Computed trials of a minibinder against a four helix bundle protein from Nostocales

The target is a four helix bundle protein from Nostocales.

Target sequence: MSVPSNIAEGYGRVHKAEYVRFLQIALGSLRELDTQLIIAKEVGLANPELFTSVMNEVDEMQKIMVATLQKVQNN

Starting binder, 88 residues: MKKAADALLKGSKTLFSEIRKRGKKGIKKILKELYESFEELAGDDDEVKEDLEDFKEALENIKSDEDVFEAILVVLRAILRYLRRIAA

Here is the predicted structure of the unmutated complex.
Amino acid sequence: MSVPSNIAEGYGRVHKAEYVRFLQIALGSLRELDTQLIIAKEVGLANPELFTSVMNEVDEMQKIMVATLQKVQNN
Amino acid sequence: MKKAADALLKGSKTLFSEIRKRGKKGIKKILKELYESFEELAGDDDEVKEDLEDFKEALENIKSDEDVFEAILVVLRAILRYLRRIAA
């Protein structure tokens, strides 16, 4: 993917290093969130379908951020 | 449920109630960190501004367990919309 100038323009004044830092921080936060959701599921919050939906969204976002990091850091 | 299992469950529910309270605070802290990081990265983007206002409202209005999960979904979808737009 050839997007270095698009990345800079899409972010306004954001540099590649700042984008990478955000993705790394967000990925760490999502991993912590996944752990907290597992604990919350074990304590029996009232809506099991909401757990399934939210945990799936968290897992998918982690995959997206890993792939995005790889593309940004390889270009 | 067996009598021994009921006693363990009751004790576990008390512990889980405390873990649940701490877990909600931990989730809110994570969401605030995501808000701040996302705002710092892309807060000047008009579409992001709109999504961040929705997320900020969701964070400030957390009262029930369902509100916590709604706030999670709001921020994830906001970030996903941004990532898809800049990756396209």

Every structure and every verdict on binding below is computed, read from how good a modelled interface looks, and none of it was measured at the bench.

1. Trial 1 made one edit, S37I, in helix 1 of the binder. In the reference, which at this point was the starting design, S37 was a small polar residue resting against the target's F22. When you put S37I into the binder, predicted affinity for the target fell by a large margin, and the reference stayed as it was. The model no longer settled on a binding pose it could trust, so there are no new contacts to read. My inference is that isoleucine was too bulky for the space beside F22, even though both side chains are greasy.

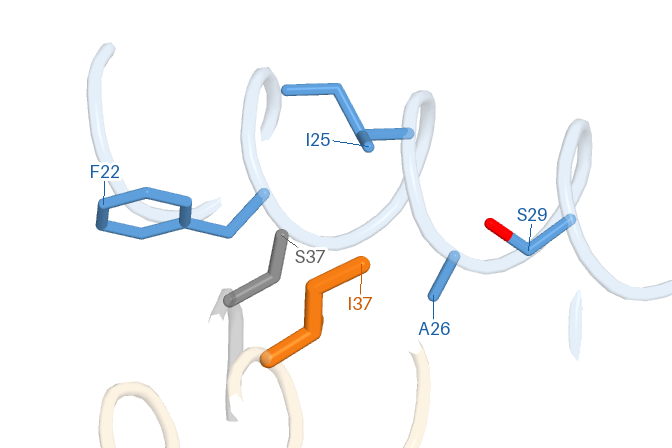
Close-up of S37I with the target's F22, I25, A26 and S29, the old side chain in gray, the new one in orange and the target's residues in blue. Throughout, dashed lines are the polar contacts of just the one model drawn; the text follows the consensus of the predictions, so the two can differ.

2. Trial 2 combined three edits: F16L and I27L in helix 1, and D45E in a loop. Of the three original residues, only I27 had a steady contact with the target, on L33. The predicted grip of the F16L, I27L, D45E variant on the target loosened severely, and the reference was kept. No dependable pose came back. All three swaps are mild on paper, greasy for greasy and acid for acid, so the contacts don't explain the size of the drop. Nor can the trial say which edit was responsible.

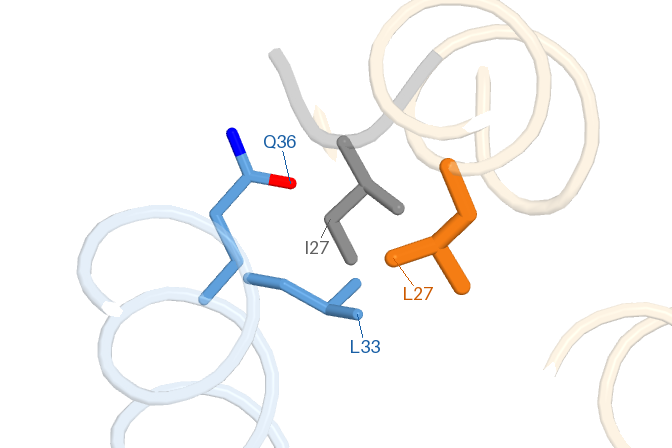
Close-up of I27L with the target's L33 and Q36.

3. Trial 3 was I72T, in helix 3. In the reference, I72 sat against the target's L33 and V54, both greasy. The I72T variant, modelled in complex with the target, was seemingly a much weaker binder, so the reference didn't change. The model lost confidence in the complex as a whole. The likely reason is that threonine is smaller and more polar than isoleucine, and so a poorer partner for a leucine and a valine.

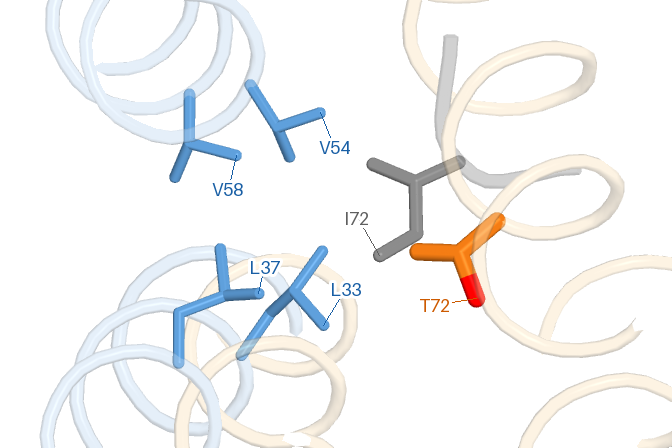
Close-up of I72T, laid onto the earlier design's pose, with the target's L33, L37, V54 and V58.

4. Trial 4 returned to the same position with I72K. The residue being replaced was again I72, with its contacts on the target's L33 and V54. As far as predicted binding to the target goes, I72K was strongly detrimental, and the reference stood. Once more there was no trustworthy pose to inspect. Lysine brings a positive charge to a greasy patch, and burying a charge there without a partner is probably costly. That fits with the threonine result at this position.

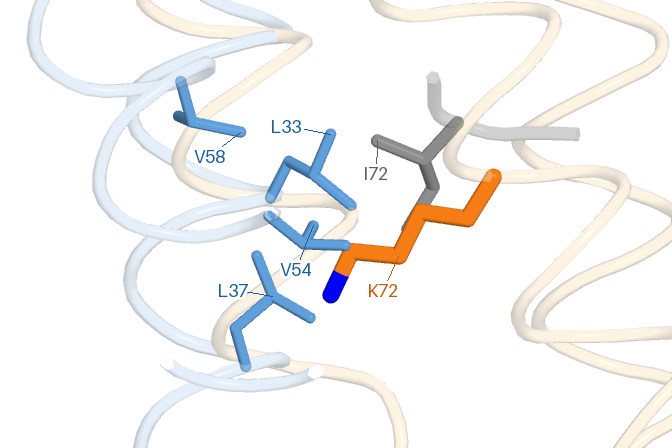
Close-up of I72K, laid onto the earlier design's pose, with the target's L33, L37, V54 and V58.

5. Trial 5 was Y82F in helix 3, an edit that removes a single hydroxyl group. Y82 had no steady contact with the target in the reference. Under Y82F, predicted binding to the target was far worse, and the reference was retained. The model gave no reliable placement for the variant. The contacts don't account for this one. The hydroxyl may matter within the binder itself, but nothing in the modelled interface shows that.

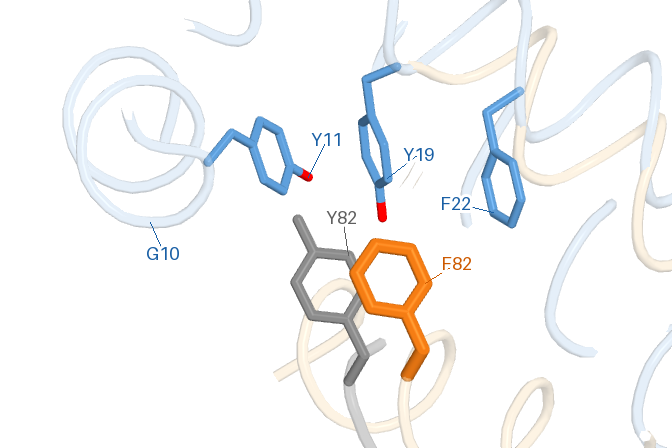
Close-up of Y82F, laid onto the earlier design's pose, with the target's G10, Y11, Y19 and F22.

6. Trial 6 was L41Y, towards the end of helix 1. In the reference, L41 nestled among the target's V14, E18, Y19 and F22. When you put L41Y into the binder, predicted affinity for the target fell a long way, leaving the reference in place. No confident complex was recovered. Tyrosine can often sit well beside other aromatic residues, but it is bigger than leucine and carries a polar hydroxyl. The probable trouble is that a spot already filled by leucine had no room for it.

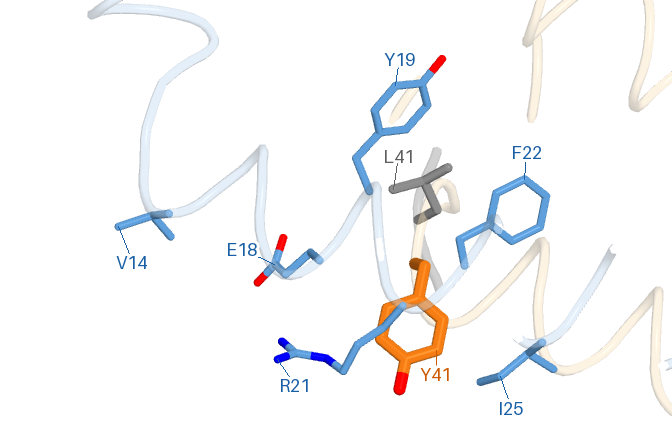
Close-up of L41Y with the target's V14, E18, Y19, R21, F22 and I25.

7. Trial 7 was L76I, in helix 3. The reference's L76 touched the target's E57, V58 and M61. The predicted grip of the L76I variant on the target loosened drastically, and the reference carried on unchanged. The modelled pose fell apart here too. Leucine and isoleucine have the same size and much the same greasiness and differ only in where the side chain branches. Shape is therefore the natural suspect, though the contacts alone wouldn't have foretold so large a loss.

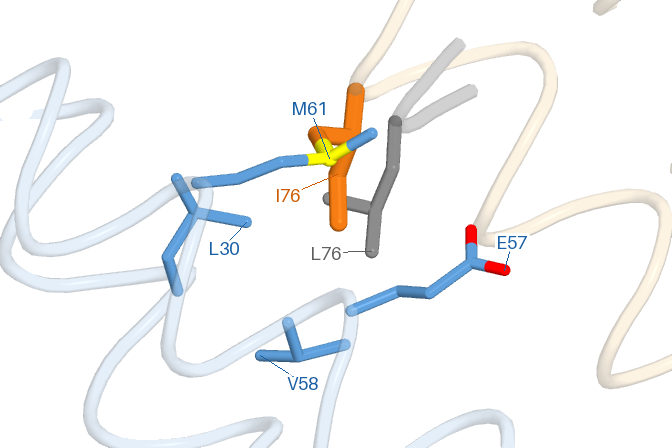
Close-up of L76I with the target's L30, E57, V58 and M61.

8. Trial 8 was F69L, also in helix 3. In the reference, F69 lay across the target's L37, L50, F51 and V54. The F69L variant, modelled in complex with the target, was seemingly a stronger binder, so it became the new reference. L69 kept its contacts with L50, F51 and V54 but gave up L37, which the binder's I72 now reached instead. A plausible reading is that the smaller leucine stayed greasy enough for this patch while letting the neighbouring side chains settle closer.

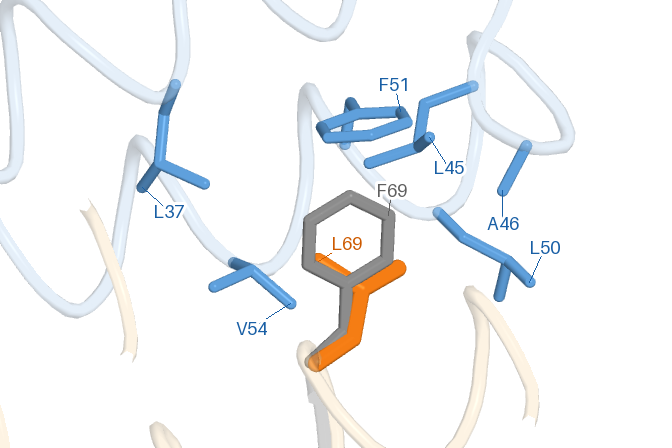
Close-up of F69L with the target's L37, L45, A46, L50, F51 and V54.

9. Trial 9, built on the F69L design, was L83K near the end of helix 3. L83 rested against the target's Y19 in that reference. As far as predicted binding to the target goes, L83K was severely detrimental, and the F69L design remained the reference. The model found no pose worth trusting. The likely cause is the exchange of a greasy side chain for a charged one beside an aromatic ring, with no new partner for the charge.

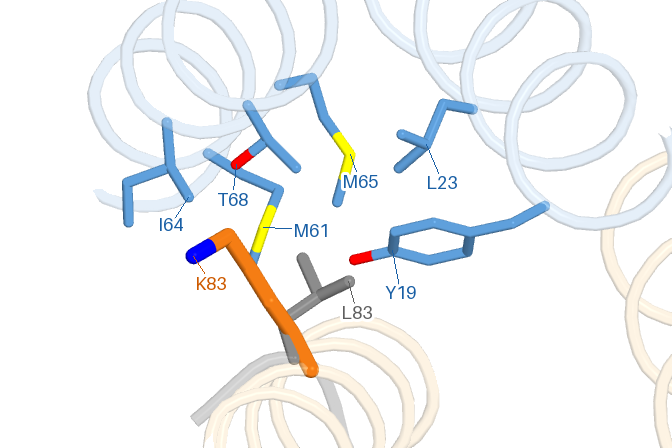
Close-up of L83K with the target's Y19, L23, M61, I64, M65 and T68.

10. Trial 10 was L80Y, in helix 3. The reference's L80 had a single target contact, on M61. Under L80Y, predicted binding to the target was about the same, and the reference was left alone. Y80 held on to M61 and also reached I64. The extra contact didn't show up as a gain. Perhaps this position has room for a larger side chain but draws little from one that is merely bigger and aromatic.

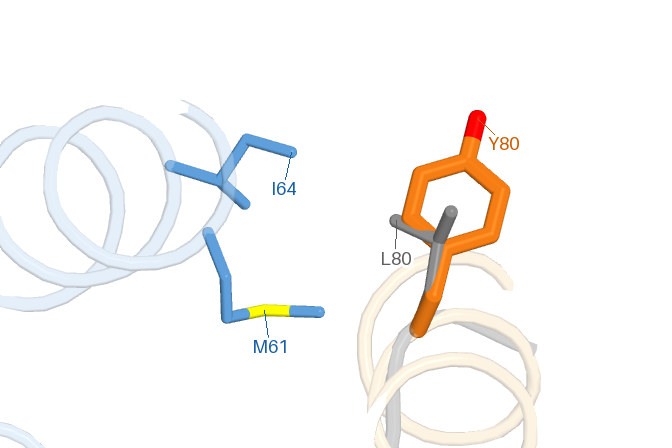
Close-up of L80Y with the target's M61 and I64.

11. Trial 11 made three edits together: I27R and I30V in helix 1, and I86V in helix 3. In the reference, I27 touched the target's L33 and Q36, I30 touched S29, E32, L33 and Q36, and I86 touched G10 and Y19. When you put I27R, I30V and I86V into the binder, predicted affinity for the target dropped sharply, so the reference held. No usable pose emerged. Placing arginine's charge against L33 is the most obvious risk of the three, but no single edit can be blamed on this evidence.

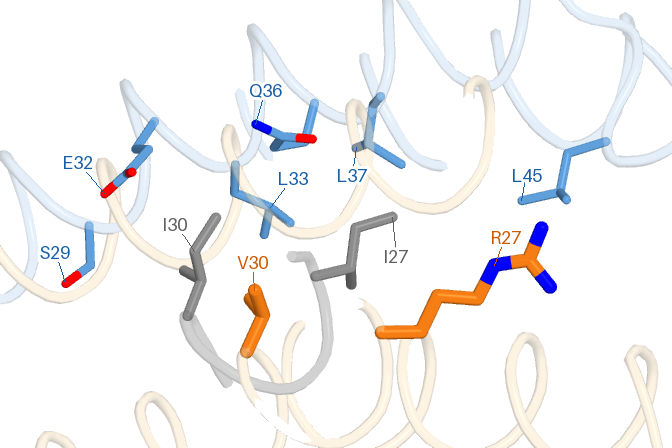
Close-up of I30V and I27R, laid onto the earlier design's pose, with the target's S29, E32, L33, Q36, L37 and L45.

12. Trial 12 was L34G, in the middle of helix 1. L34 sat against the target's A26 and S29 in the reference. The predicted grip of the L34G variant on the target loosened greatly, and the reference was kept. The complex could no longer be modelled with confidence. Glycine has no side chain, so the contacts with A26 and S29 had nothing to replace them. Glycine also tends to weaken helices, which may have added to the loss.

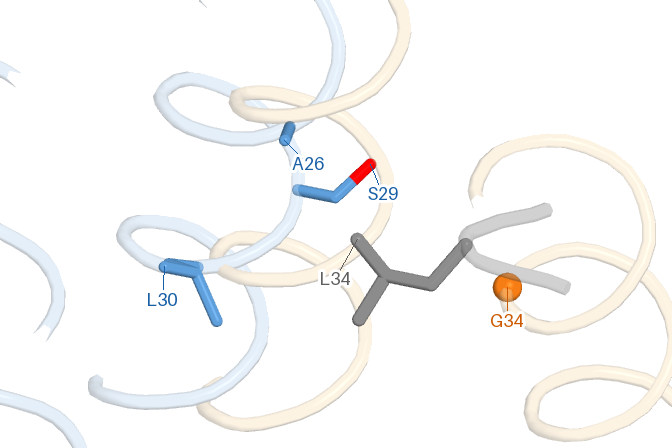
Close-up of L34G, laid onto the earlier design's pose, with the target's A26, S29 and L30.

13. Trial 13 was E33N, in helix 1. In the reference, E33 lay near the target's E32, two negative charges close together. The E33N variant, modelled in complex with the target, was seemingly no different as a binder, and the reference didn't move. N33 made no steady contact with the target. Taking away a like-charge pair would be expected to help a little, so the repulsion was probably weak to begin with.

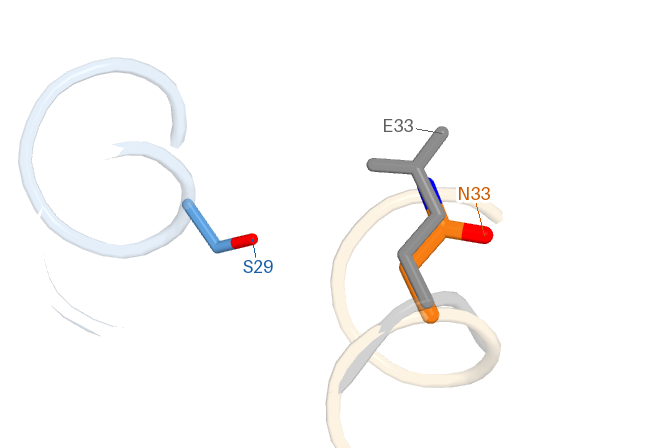
Close-up of E33N with the target's S29.

14. Trial 14 was I30T, in helix 1. The reference's I30 touched the target's S29, E32, L33 and Q36. As far as predicted binding to the target goes, I30T was beneficial, and the variant became the new reference. T30 stayed against S29 and formed a hydrogen bond to Q36. Elsewhere, the binder's R20 now touched V43, and the backbone of its G26 also hydrogen-bonded to Q36. The likely reason is that the surroundings here are partly polar, so a side chain that can hydrogen-bond made up for the lost greasy contact.

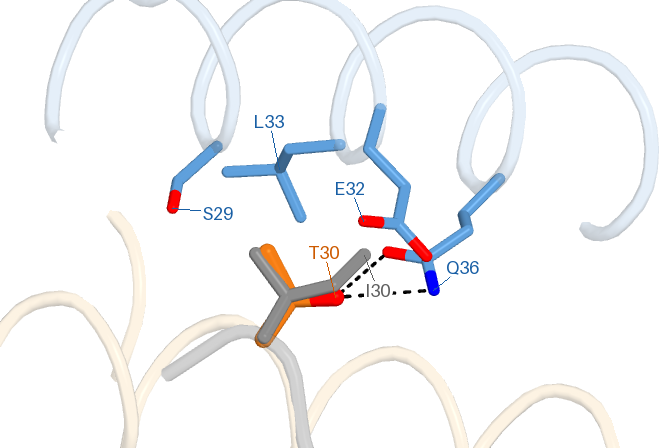
Close-up of I30T with the target's S29, E32, L33 and Q36.

15. Trial 15, built on the design with F69L and I30T, combined L41Y in helix 1 with E66L and I79Y in helix 3. L41 touched the target's V14, E18, Y19 and F22, E66 touched A46, and I79 touched F22 and M61. Under L41Y, E66L and I79Y, predicted binding to the target was far worse, and the reference stayed. The pose was lost. L41Y had already failed by itself on the starting design, so it could account for this result, which leaves E66L and I79Y unjudged.

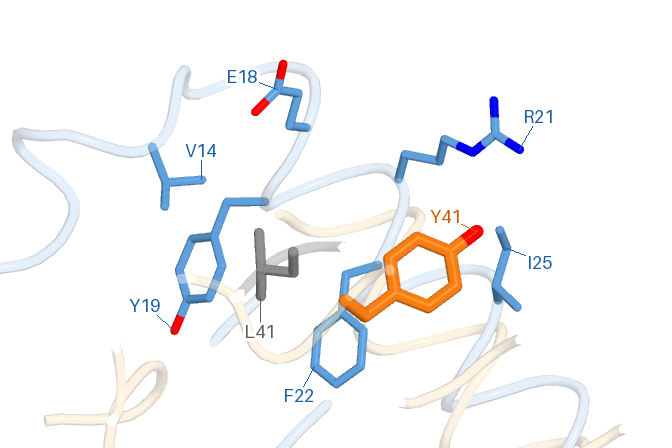
Close-up of L41Y, laid onto the earlier design's pose, with the target's V14, E18, Y19, R21, F22 and I25.

16. Trial 16 combined S37A in helix 1 with E66D and L80R in helix 3. In the reference, S37 touched the target's F22, E66 touched A46, and L80 touched M61. When you put S37A, E66D and L80R into the binder, predicted affinity for the target rose, and this variant became the new reference. A37 reached I25 as well as F22. The side chain of D66 hydrogen-bonded to the backbone of N47 and touched L50. R80 formed salt bridges with E57 and E60 while keeping M61. The binder's L69 also picked up A46, and its E70 picked up L50. Opposite charges meeting at R80 are the clearest likely gain, but the three edits were never separated.

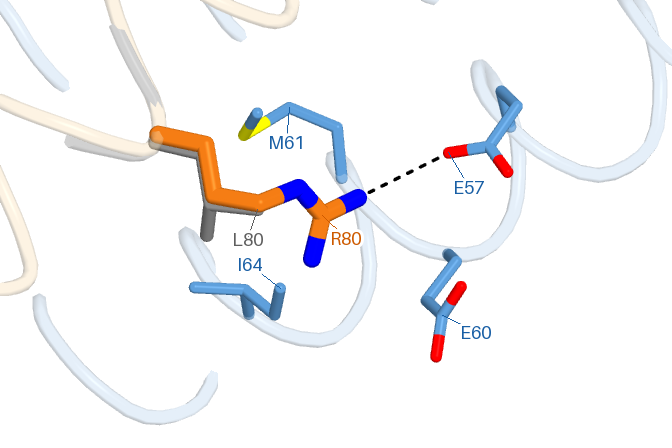
Close-up of L80R with the target's E57, E60, M61 and I64.

17. Trial 17 was L34F, in helix 1. L34 still sat against the target's A26 and S29. The predicted grip of the L34F variant on the target loosened badly, so the reference remained. This time a pose could be read: F34 touched F22, A26, S29 and L30, while the binder's E70 lost L50. More contacts around the edit did not mean better predicted binding. Phenylalanine may simply be too large here, though the contacts don't prove it.

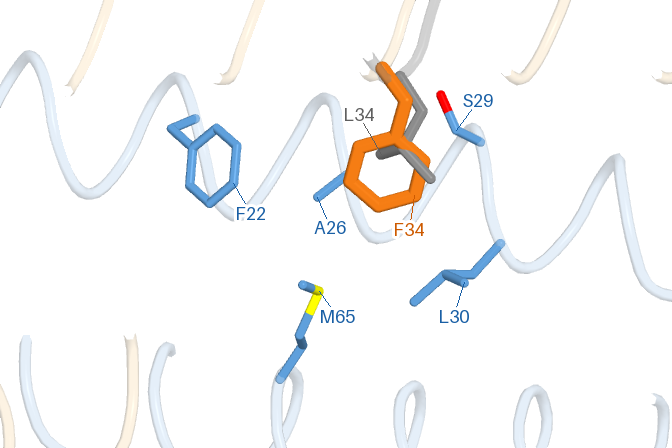
Close-up of L34F with the target's F22, A26, S29, L30 and M65.

18. Trial 18 was G23V, in helix 1. G23 had no steady contact with the target. The G23V variant, modelled in complex with the target, was seemingly no different as a binder, and the reference was unchanged. V23 touched Q36, I39 and A40, but the binder's E70 again lost L50. The new greasy contacts may have been offset by that loss or by some other small cost.

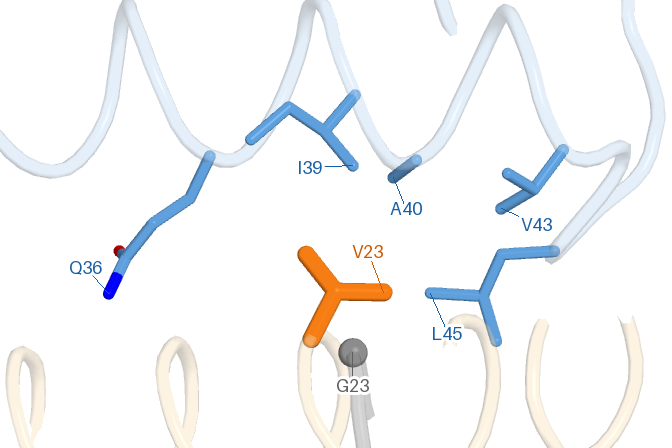
Close-up of G23V with the target's Q36, I39, A40, V43 and L45.

19. Trial 19 combined L76M, I79V and L83K, all in helix 3. In the reference, L76 touched the target's E57, V58 and M61, I79 touched F22 and M61, and L83 touched Y19 and M65. As far as predicted binding to the target goes, the trio L76M, I79V and L83K was heavily detrimental, and the reference was not replaced. No credible pose was found. L83K had already failed alone in an earlier background, so it may explain the fall, and the other two edits can't be judged from this.

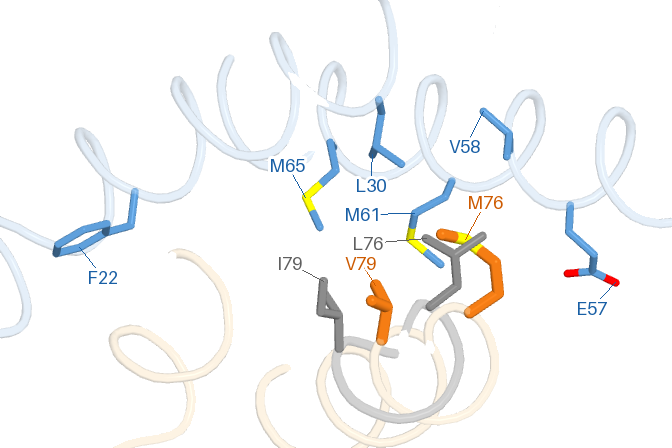
Close-up of L76M and I79V with the target's F22, L30, E57, V58, M61 and M65.

The overall best was therefore the design from trial 16, carrying I30T, S37A, E66D, F69L and L80R. It was predicted to bind far better than the starting design, with a confidently modelled interface.

Final binder: MKKAADALLKGSKTLFSEIRKRGKKGIKKTLKELYEAFEELAGDDDEVKEDLEDFKEALENIKSDDDVLEAILVVLRAIRRYLRRIAA

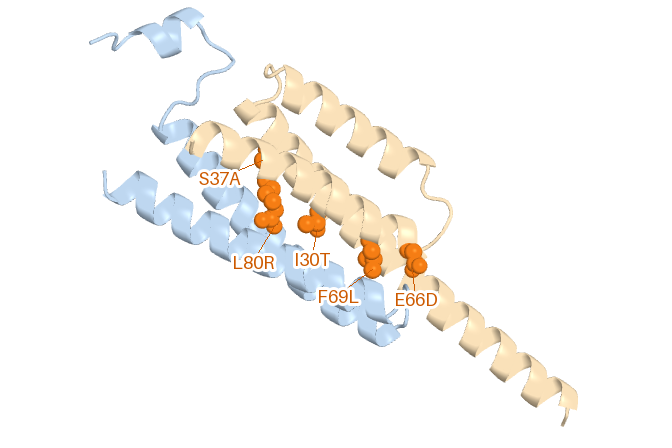
The whole final complex, with the target in pale blue, the binder in pale orange and the side chains that differ from the start as orange spheres.

What this target wants, as far as the predictions go, is a mostly greasy face on binder helices 1 and 3, with polar groups only where the target offers them a partner. L34, L41, I72, L76 and L83 carry much of that face. The predictions favor leaving them alone: glycine and phenylalanine both failed at 34, tyrosine at 41, threonine and lysine at 72, isoleucine at 76 and lysine at 83. Position 69 also wants a greasy residue, with leucine favored over phenylalanine against L50 and F51.

Position 37, beside F22, seems to want a small side chain. Isoleucine failed there, while alanine was part of a predicted gain. Position 30 favors threonine, which can hydrogen-bond to Q36. Position 80 tolerated tyrosine, and arginine suits the acidic E57 and E60 on chemical grounds. Aspartate at 66 can reach the backbone of N47. The support for A37, D66 and R80 comes from one combined trial, so their separate shares are unknown.

The things to avoid are a charge placed against greasy or aromatic target residues with no partner, as with lysine at 72 or 83, and extra bulk where the fit is already close, as at 34, 37 and 41. Don't assume that more contacts mean better binding, since L34F gained some and was still predicted to be far worse. Y82 deserves caution too: it has no steady contact with the target, yet losing its hydroxyl was predicted to be very costly, for reasons the model doesn't show.